Designing an antibody Fv against a NifU N-terminal domain protein

The target is a NIF system FeS cluster assembly NifU N-terminal domain-containing protein, or possibly one domain of it: MYSPEVLDHFQAPRNVGEIADADAIGEVGNPISGNNIKLYLKIDDERITDARFRTFGCAASIAASSKLTEIIIGQTLEDAQQIQNDTVAEALGGLPPTKMHCSAMAADGVHTAVENYRKRQGLS

The starting Fv is: VH: QVQLVQSGAEVKKPGASVKVSCKASGYTFTDYYLNWVRQATGQGLEWMGWIDPYNGDTGYAQKFQGRVTMTRNTSISTAYMELSSLRSEDTAVYYCARTPLFLSEFSFPYWGQGTTVTVSS VL: QSVLTQPPSVSAAPGQKVTISCSGSSSNIELGEVSWYQQLPGTAPKLLIYDDDLRASGIPDRFSGSKSGTSATLGITGLQTGDEADYYCGTRDFSPGPYGVFGGGTKLTVL

Predicted structure:
Amino acid sequence: MYSPEVLDHFQAPRNVGEIADADAIGEVGNPISGNNIKLYLKIDDERITDARFRTFGCAASIAASSKLTEIIIGQTLEDAQQIQNDTVAEALGGLPPTKMHCSAMAADGVHTAVENYRKRQGLS
Amino acid sequence: QVQLVQSGAEVKKPGASVKVSCKASGYTFTDYYLNWVRQATGQGLEWMGWIDPYNGDTGYAQKFQGRVTMTRNTSISTAYMELSSLRSEDTAVYYCARTPLFLSEFSFPYWGQGTTVTVSS
Amino acid sequence: QSVLTQPPSVSAAPGQKVTISCSGSSSNIELGEVSWYQQLPGTAPKLLIYDDDLRASGIPDRFSGSKSGTSATLGITGLQTGDEADYYCGTRDFSPGPYGVFGGGTKLTVL
């Protein structure tokens, strides 16, 4: 049973799509389930100014990705890297235990995007 | 308004190929996977495969591996399913179907009208 | 045959309740999300239930879905003559990969 926040973010997802000239892209997949998230970031002065996503998975995957973009827009890259596997699930009012991997995958998406950004900038 | 409009009925001989088209409208074509499902007369639904229109990646049911090719032309928002080495058992209605926004490839709120393919001598 | 097993037919009178079962395995129903479809004669299938128990847009609450282990169930209450159709379950199968599978279908007759 999904929370009202999960249903809202699934039925009216925020920040869906791609950013053609994204400053960073993070793609994370689950080889067993075939689920994935592709996260696109615009970054200015070490801050995330825009975020959009594409995901393949279940309703919880869409809701987690949608909520993630709301959490990270406006954050510094340092703060975005502190997002934990359960951060998105808690912000959604919880997820069923069988869907917690969707929250973890969203967190991994932003971590991967920031790491890729730093590699492009020659920082690591 | 989401619409999936498929090409018209086809009659083919055994050994030939058929290519069915599925033109999408009312949404951003590259944001949603498309699936192909067929149904022989009086039989159940049979999943054939999916395509990600963004990059062209596909996944095919084992039964059709080697005989099916799924492609797309993003400039005209159209997906294609080509089935080769046709046999009489391939006589069926072929559907394209779309997922909700990035959901599992096995949740299809939108279906094309179906394309009847008849394979006979 | 079909990887997912459904009864070939069910029947009940108008106003009654029916359930339609869909039996699978640990590699499909248990891991994946179950969806249910209604197919009226001569039409494309229509999504009823997705993600095991969520109703598609416009589907009345007399349609319900549930899942337990390797089995899923579609429930229909307050049967109407317009509910006479074929019903299919579907899910992903992860052995060997994330492929789609449908049940064999169940013909519902409303008498």

Numbering is sequential along each chain, not by an antibody scheme. Every structure and binding outcome here is an in silico prediction, with designs compared by a model's score for the interface and nothing measured.

The target site includes hydrophobic side chains (F10, P13, V16, F56, A59, I62), loop residues Y2, S33, G57 and C58, and the charged E18, R54 and K99. At the start, heavy-chain CDR3 lies across the hydrophobic surface, heavy-chain Y33 meets target F56, and heavy-chain D52 pairs with target R54. Light-chain E33 and D51 both form salt bridges to target K99. Each trial modifies the incumbent, the best design so far.

1. Heavy-chain S104L with light-chain Y50V gives a predicted loss against the starting design. In CDR3, heavy-chain S104 makes a backbone-to-backbone hydrogen bond with target G57, while light-chain Y50, a framework residue, rests against target F10. The variant cannot be placed reliably. Leucine may crowd the loop or valine may fall short of the target ring, but the effects cannot be separated.

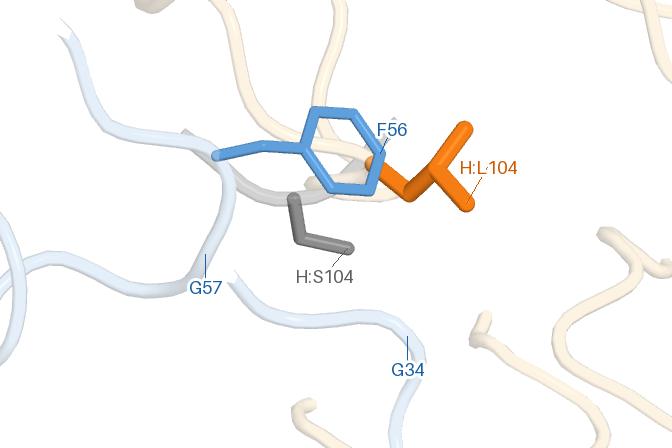
Heavy-chain S104L is overlaid on the earlier pose near target G34, F56 and G57, with the old side chain gray, the new one orange and target residues blue. Dashes in these pictures mark polar contacts in a single prediction; the discussion ignores those that don't recur across predictions.

2. Heavy-chain F102W with light-chain L54R/F94Y is inferior by the score. The original residues contact target V16 and R54, target Y2, and target S33, respectively. No dependable pose emerges, so the cost of added bulk or polarity at these spots is only a guess.

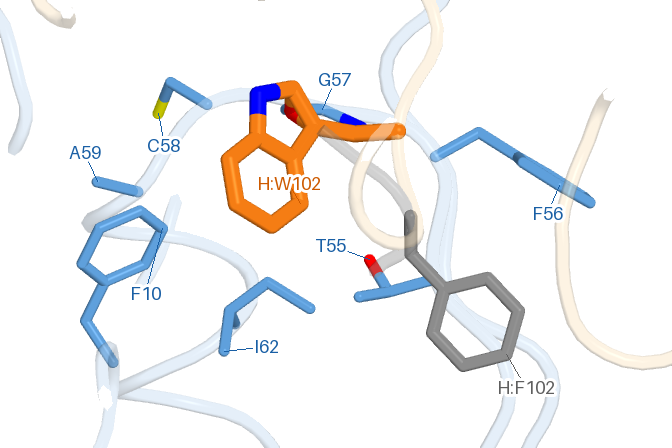
Heavy-chain F102W is shown with target F10, T55 through A59, and I62.

3. With heavy-chain Y33F/F102T and light-chain D51S, predicted binding is reduced. The new geometry is uncertain, but serine cannot reproduce the salt bridge from light-chain D51 to target K99, and may also miss its hydrogen bond to target Y2. The heavy-chain swaps remove a hydroxyl from the ring on target F56 and offer less surface to target V16. Any of these could contribute.

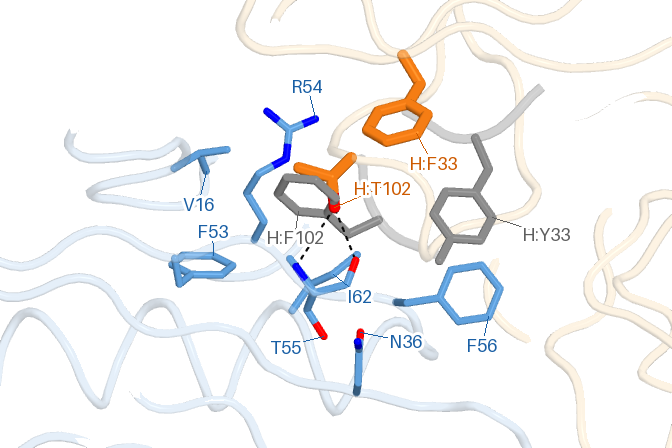
Heavy-chain Y33F/F102T appears among target residues including V16, R54 and F56.

4. Light-chain P98I alone is predicted to diminish binding. This CDR3 proline has no consistent contact with the target, and the variant has no trustworthy pose, so contacts do not explain the result. Proline restricts the backbone and may help shape the loop.

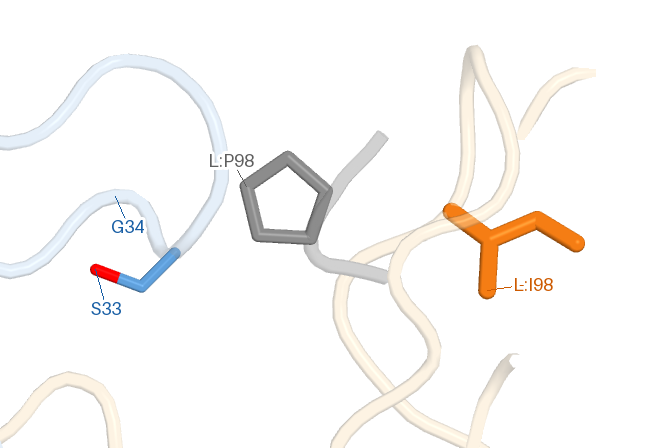
Light-chain P98I is overlaid on the earlier pose beside target S33 and G34.

5. Heavy-chain P100L brings a predicted gain and becomes the incumbent. Neither residue at this CDR3 position steadily touches the target. Nearby, heavy-chain L101 loses contact with target V16, and heavy-chain L103 with target F10. The contacts offer no reason for the gain, though a change in loop shape is plausible.

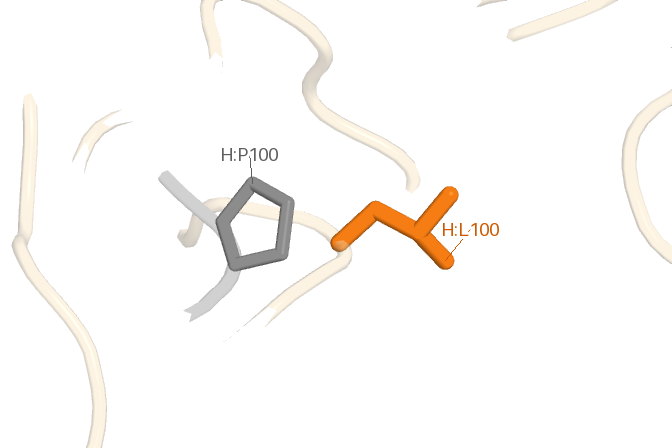
Heavy-chain P100L is shown with no target residue near enough to draw.

6. Light-chain Y50D/F94E produces a large predicted loss. In the incumbent, light-chain Y50 only grazes target F10, and light-chain F94 lies against target S33. The variant's placement is unresolved. Both swaps trade a ring for a carboxylate, which is probably costly to shield from water beside these uncharged partners.

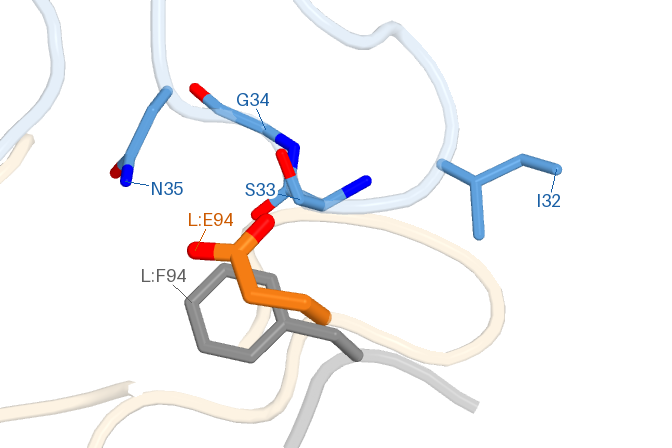
Light-chain F94E is superimposed on the earlier pose near target I32 through N35.

7. Heavy-chain Y33H with light-chain E33Y/F94V is far inferior by the score. The old side chains touch target F56, C58 and S33, respectively, and the new ones cannot be located with confidence. One suspect is the loss of charge at light-chain E33 in CDR1, since tyrosine cannot keep its salt bridge to target K99.

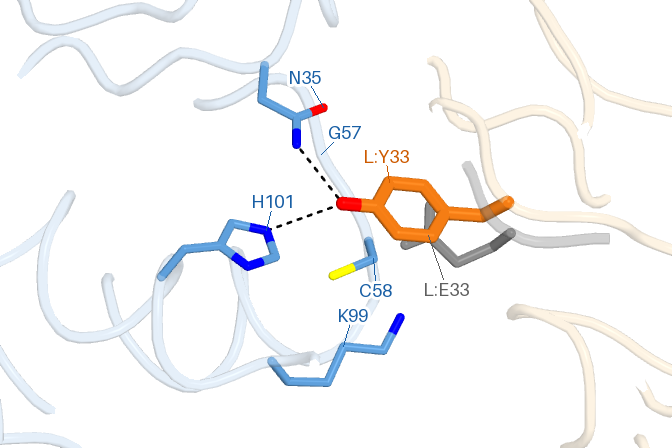
Light-chain E33Y is drawn with target N35, G57, C58, K99 and H101.

8. Light-chain E33N/D51N sharply reduces predicted binding. Both acids that pair with target K99 become neutral amides, which can hydrogen-bond but cannot balance the lysine's charge. Although no reliable pose results, this suggests that negative charge matters here, without showing which acid matters more.

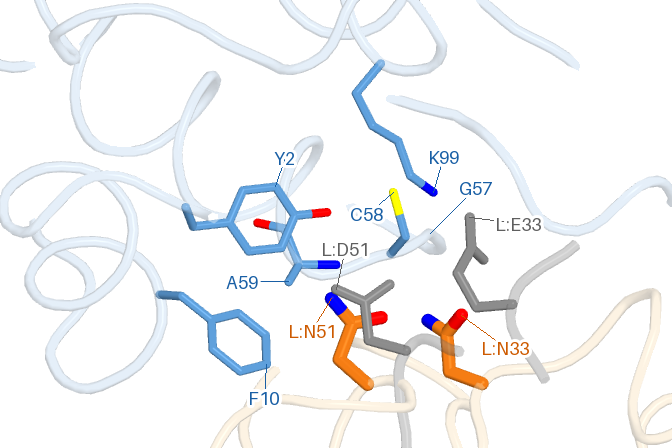
Light-chain E33N/D51N appears with target residues including Y2, C58 and K99.

9. Heavy-chain F102M with light-chain D51E is predicted to boost binding, and both swaps carry forward. The flexible methionine keeps target V16 and exchanges target R54 for P13, while heavy-chain L103 picks up target F53. In light-chain CDR2, the longer glutamate retains the hydrogen bond to target Y2 and gives up the bridge to target K99. It instead sits against target A59 and hydrogen-bonds to its backbone. Either swap could supply the gain.

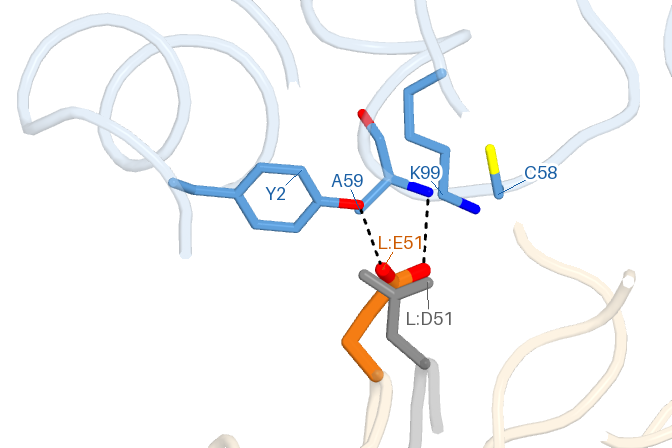
Light-chain D51E is shown with target Y2, C58, A59 and K99.

10. Heavy-chain L103G/E105H with light-chain F94V improves predicted binding, making a new incumbent. Heavy-chain L103 has been contacting target F53, R54, T55 and I62, whereas glycine merely brushes T55. The histidine settles against target C58, which the glutamate hardly reaches, and the valine preserves contact with target S33. Elsewhere, heavy-chain S104 and light-chain R92 gain hydrogen bonds to the backbones of target G57 and S33, respectively, and light-chain Y50 returns to target F10. Less bulk may let the loops seat better, though no swap is isolated.

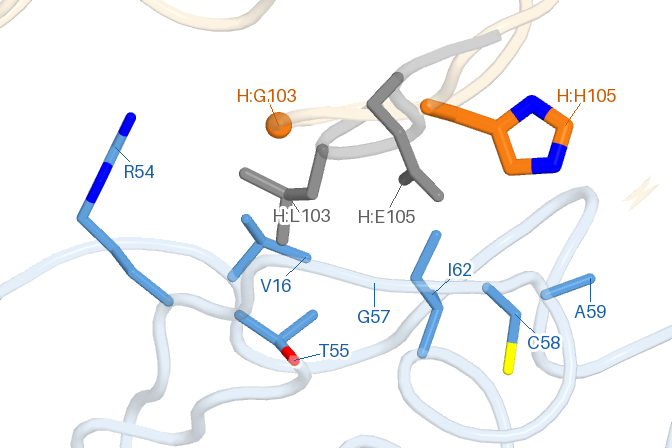
Heavy-chain L103G/E105H is drawn with target residues including R54, T55, C58 and I62.

11. Heavy-chain G103Y with light-chain E51M/L54M gives a steep predicted loss. The tyrosine adds contacts with target V16, F53, R54 and T55, plus hydrogen bonds to the backbones of target G17 and F53. Light-chain M51 touches target Y2, F10 and A59 but lacks the glutamate's hydrogen bonds. Light-chain residue 54 moves from target Y2 to L7, and light-chain Y50 loses target F10. The light-chain disruption may outweigh the new contacts, or the tyrosine may itself strain the loop.

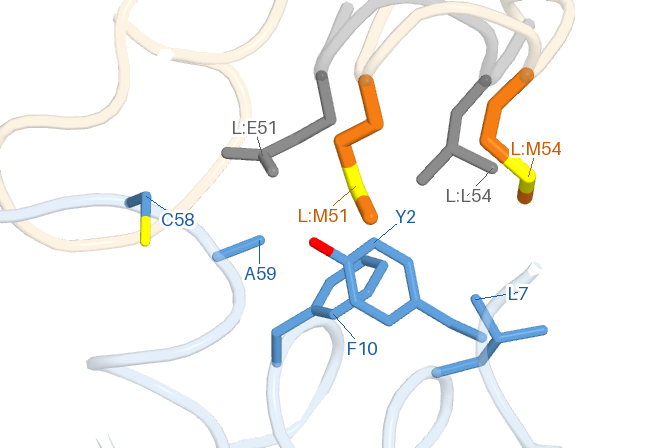
Light-chain E51M/L54M appears with target Y2, L7, F10, C58 and A59.

12. Heavy-chain Y33E/D52N with light-chain R92L is predicted to diminish binding greatly. Light-chain R92 hydrogen-bonds to target N35 and the S33 backbone and leans on target G57, and leucine keeps none of this. Heavy-chain E33 scarcely reaches target F56, while heavy-chain N52 contacts that ring in place of the bridge to target R54. The pose shifts: heavy-chain D31 takes over the bridge, but heavy-chain W50 loses target F56 and heavy-chain S104 loses its bond to target G57. The damage appears to be spread over both chains.

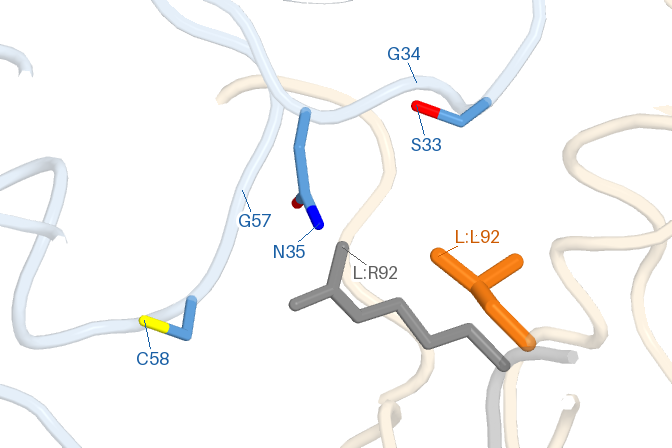
Light-chain R92L is shown with target S33, G34, N35, G57 and C58.

13. Heavy-chain D52Q/H105V leaves predicted binding about unchanged, so the incumbent stays. Glutamine only skims target R54, and valine contacts target F56 instead of C58. Heavy-chain S104 lets go of target F56 and G57, while heavy-chain G103 gains a backbone-to-backbone hydrogen bond with target G57. Either the lost salt bridge is dispensable or the other changes offset it.

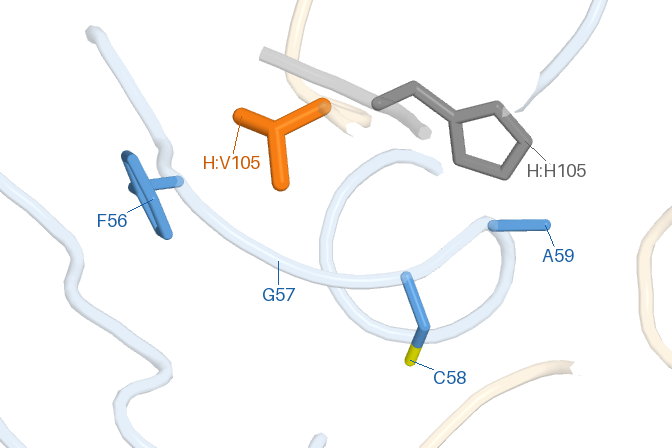
Heavy-chain H105V is drawn beside target F56 through A59.

14. Heavy-chain Y54N/H105P with light-chain E33D is roughly level by the score and is not kept. In CDR2, the asparagine still touches target R54 and replaces ring contact on target E18 with a hydrogen bond. The proline lies on target F56 rather than C58. Heavy-chain F106 replaces S104 against that ring, and heavy-chain G103 bonds to the target G57 backbone. The shorter light-chain D33 loses target C58 but keeps the bridge to target K99, suggesting that charge matters more than length there.

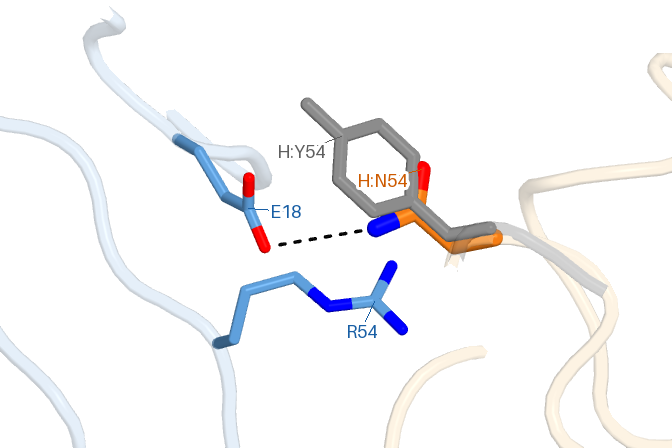
Heavy-chain Y54N is shown with target E18 and R54.

The best design overall comes from trial 10 and carries heavy-chain P100L/F102M/L103G/E105H and light-chain D51E/F94V. It is far superior to the start by the score, and its predicted interface is moderately confident: VH: QVQLVQSGAEVKKPGASVKVSCKASGYTFTDYYLNWVRQATGQGLEWMGWIDPYNGDTGYAQKFQGRVTMTRNTSISTAYMELSSLRSEDTAVYYCARTLLMGSHFSFPYWGQGTTVTVSS VL: QSVLTQPPSVSAAPGQKVTISCSGSSSNIELGEVSWYQQLPGTAPKLLIYEDDLRASGIPDRFSGSKSGTSATLGITGLQTGDEADYYCGTRDVSPGPYGVFGGGTKLTVL

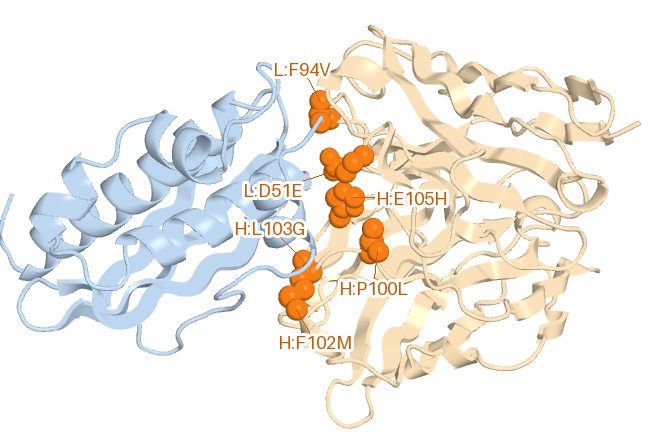
The final complex shows the target in pale blue and the binder in pale orange, with side chains changed from the start as orange spheres.

On the light chain, the predictions favor an acid at 33 for target K99, glutamate at 51 for target Y2 and the A59 backbone, and arginine at 92 for target S33 and N35. Light-chain Y50 and L54 cover target F10 and Y2, and valine suffices at 94.

On the heavy chain, they favor aromatic Y33 and W50 around target F56, leucine at 101 for target F10, A59 and I62, and methionine at 102 for target P13 and V16. The preferred CDR3 has leucine at 100, glycine at 103 and a hydrogen bond to the target G57 backbone. Heavy-chain 52, 54 and 105 appear more tolerant.

The predictions argue against neutralizing light-chain 33 and 51, putting acids in place of the rings that face target F10, S33 or F56, and swapping light-chain P98 for isoleucine. Only that swap and heavy-chain P100L are tested alone, so the other preferences are inferred from combined swaps and modelled contacts.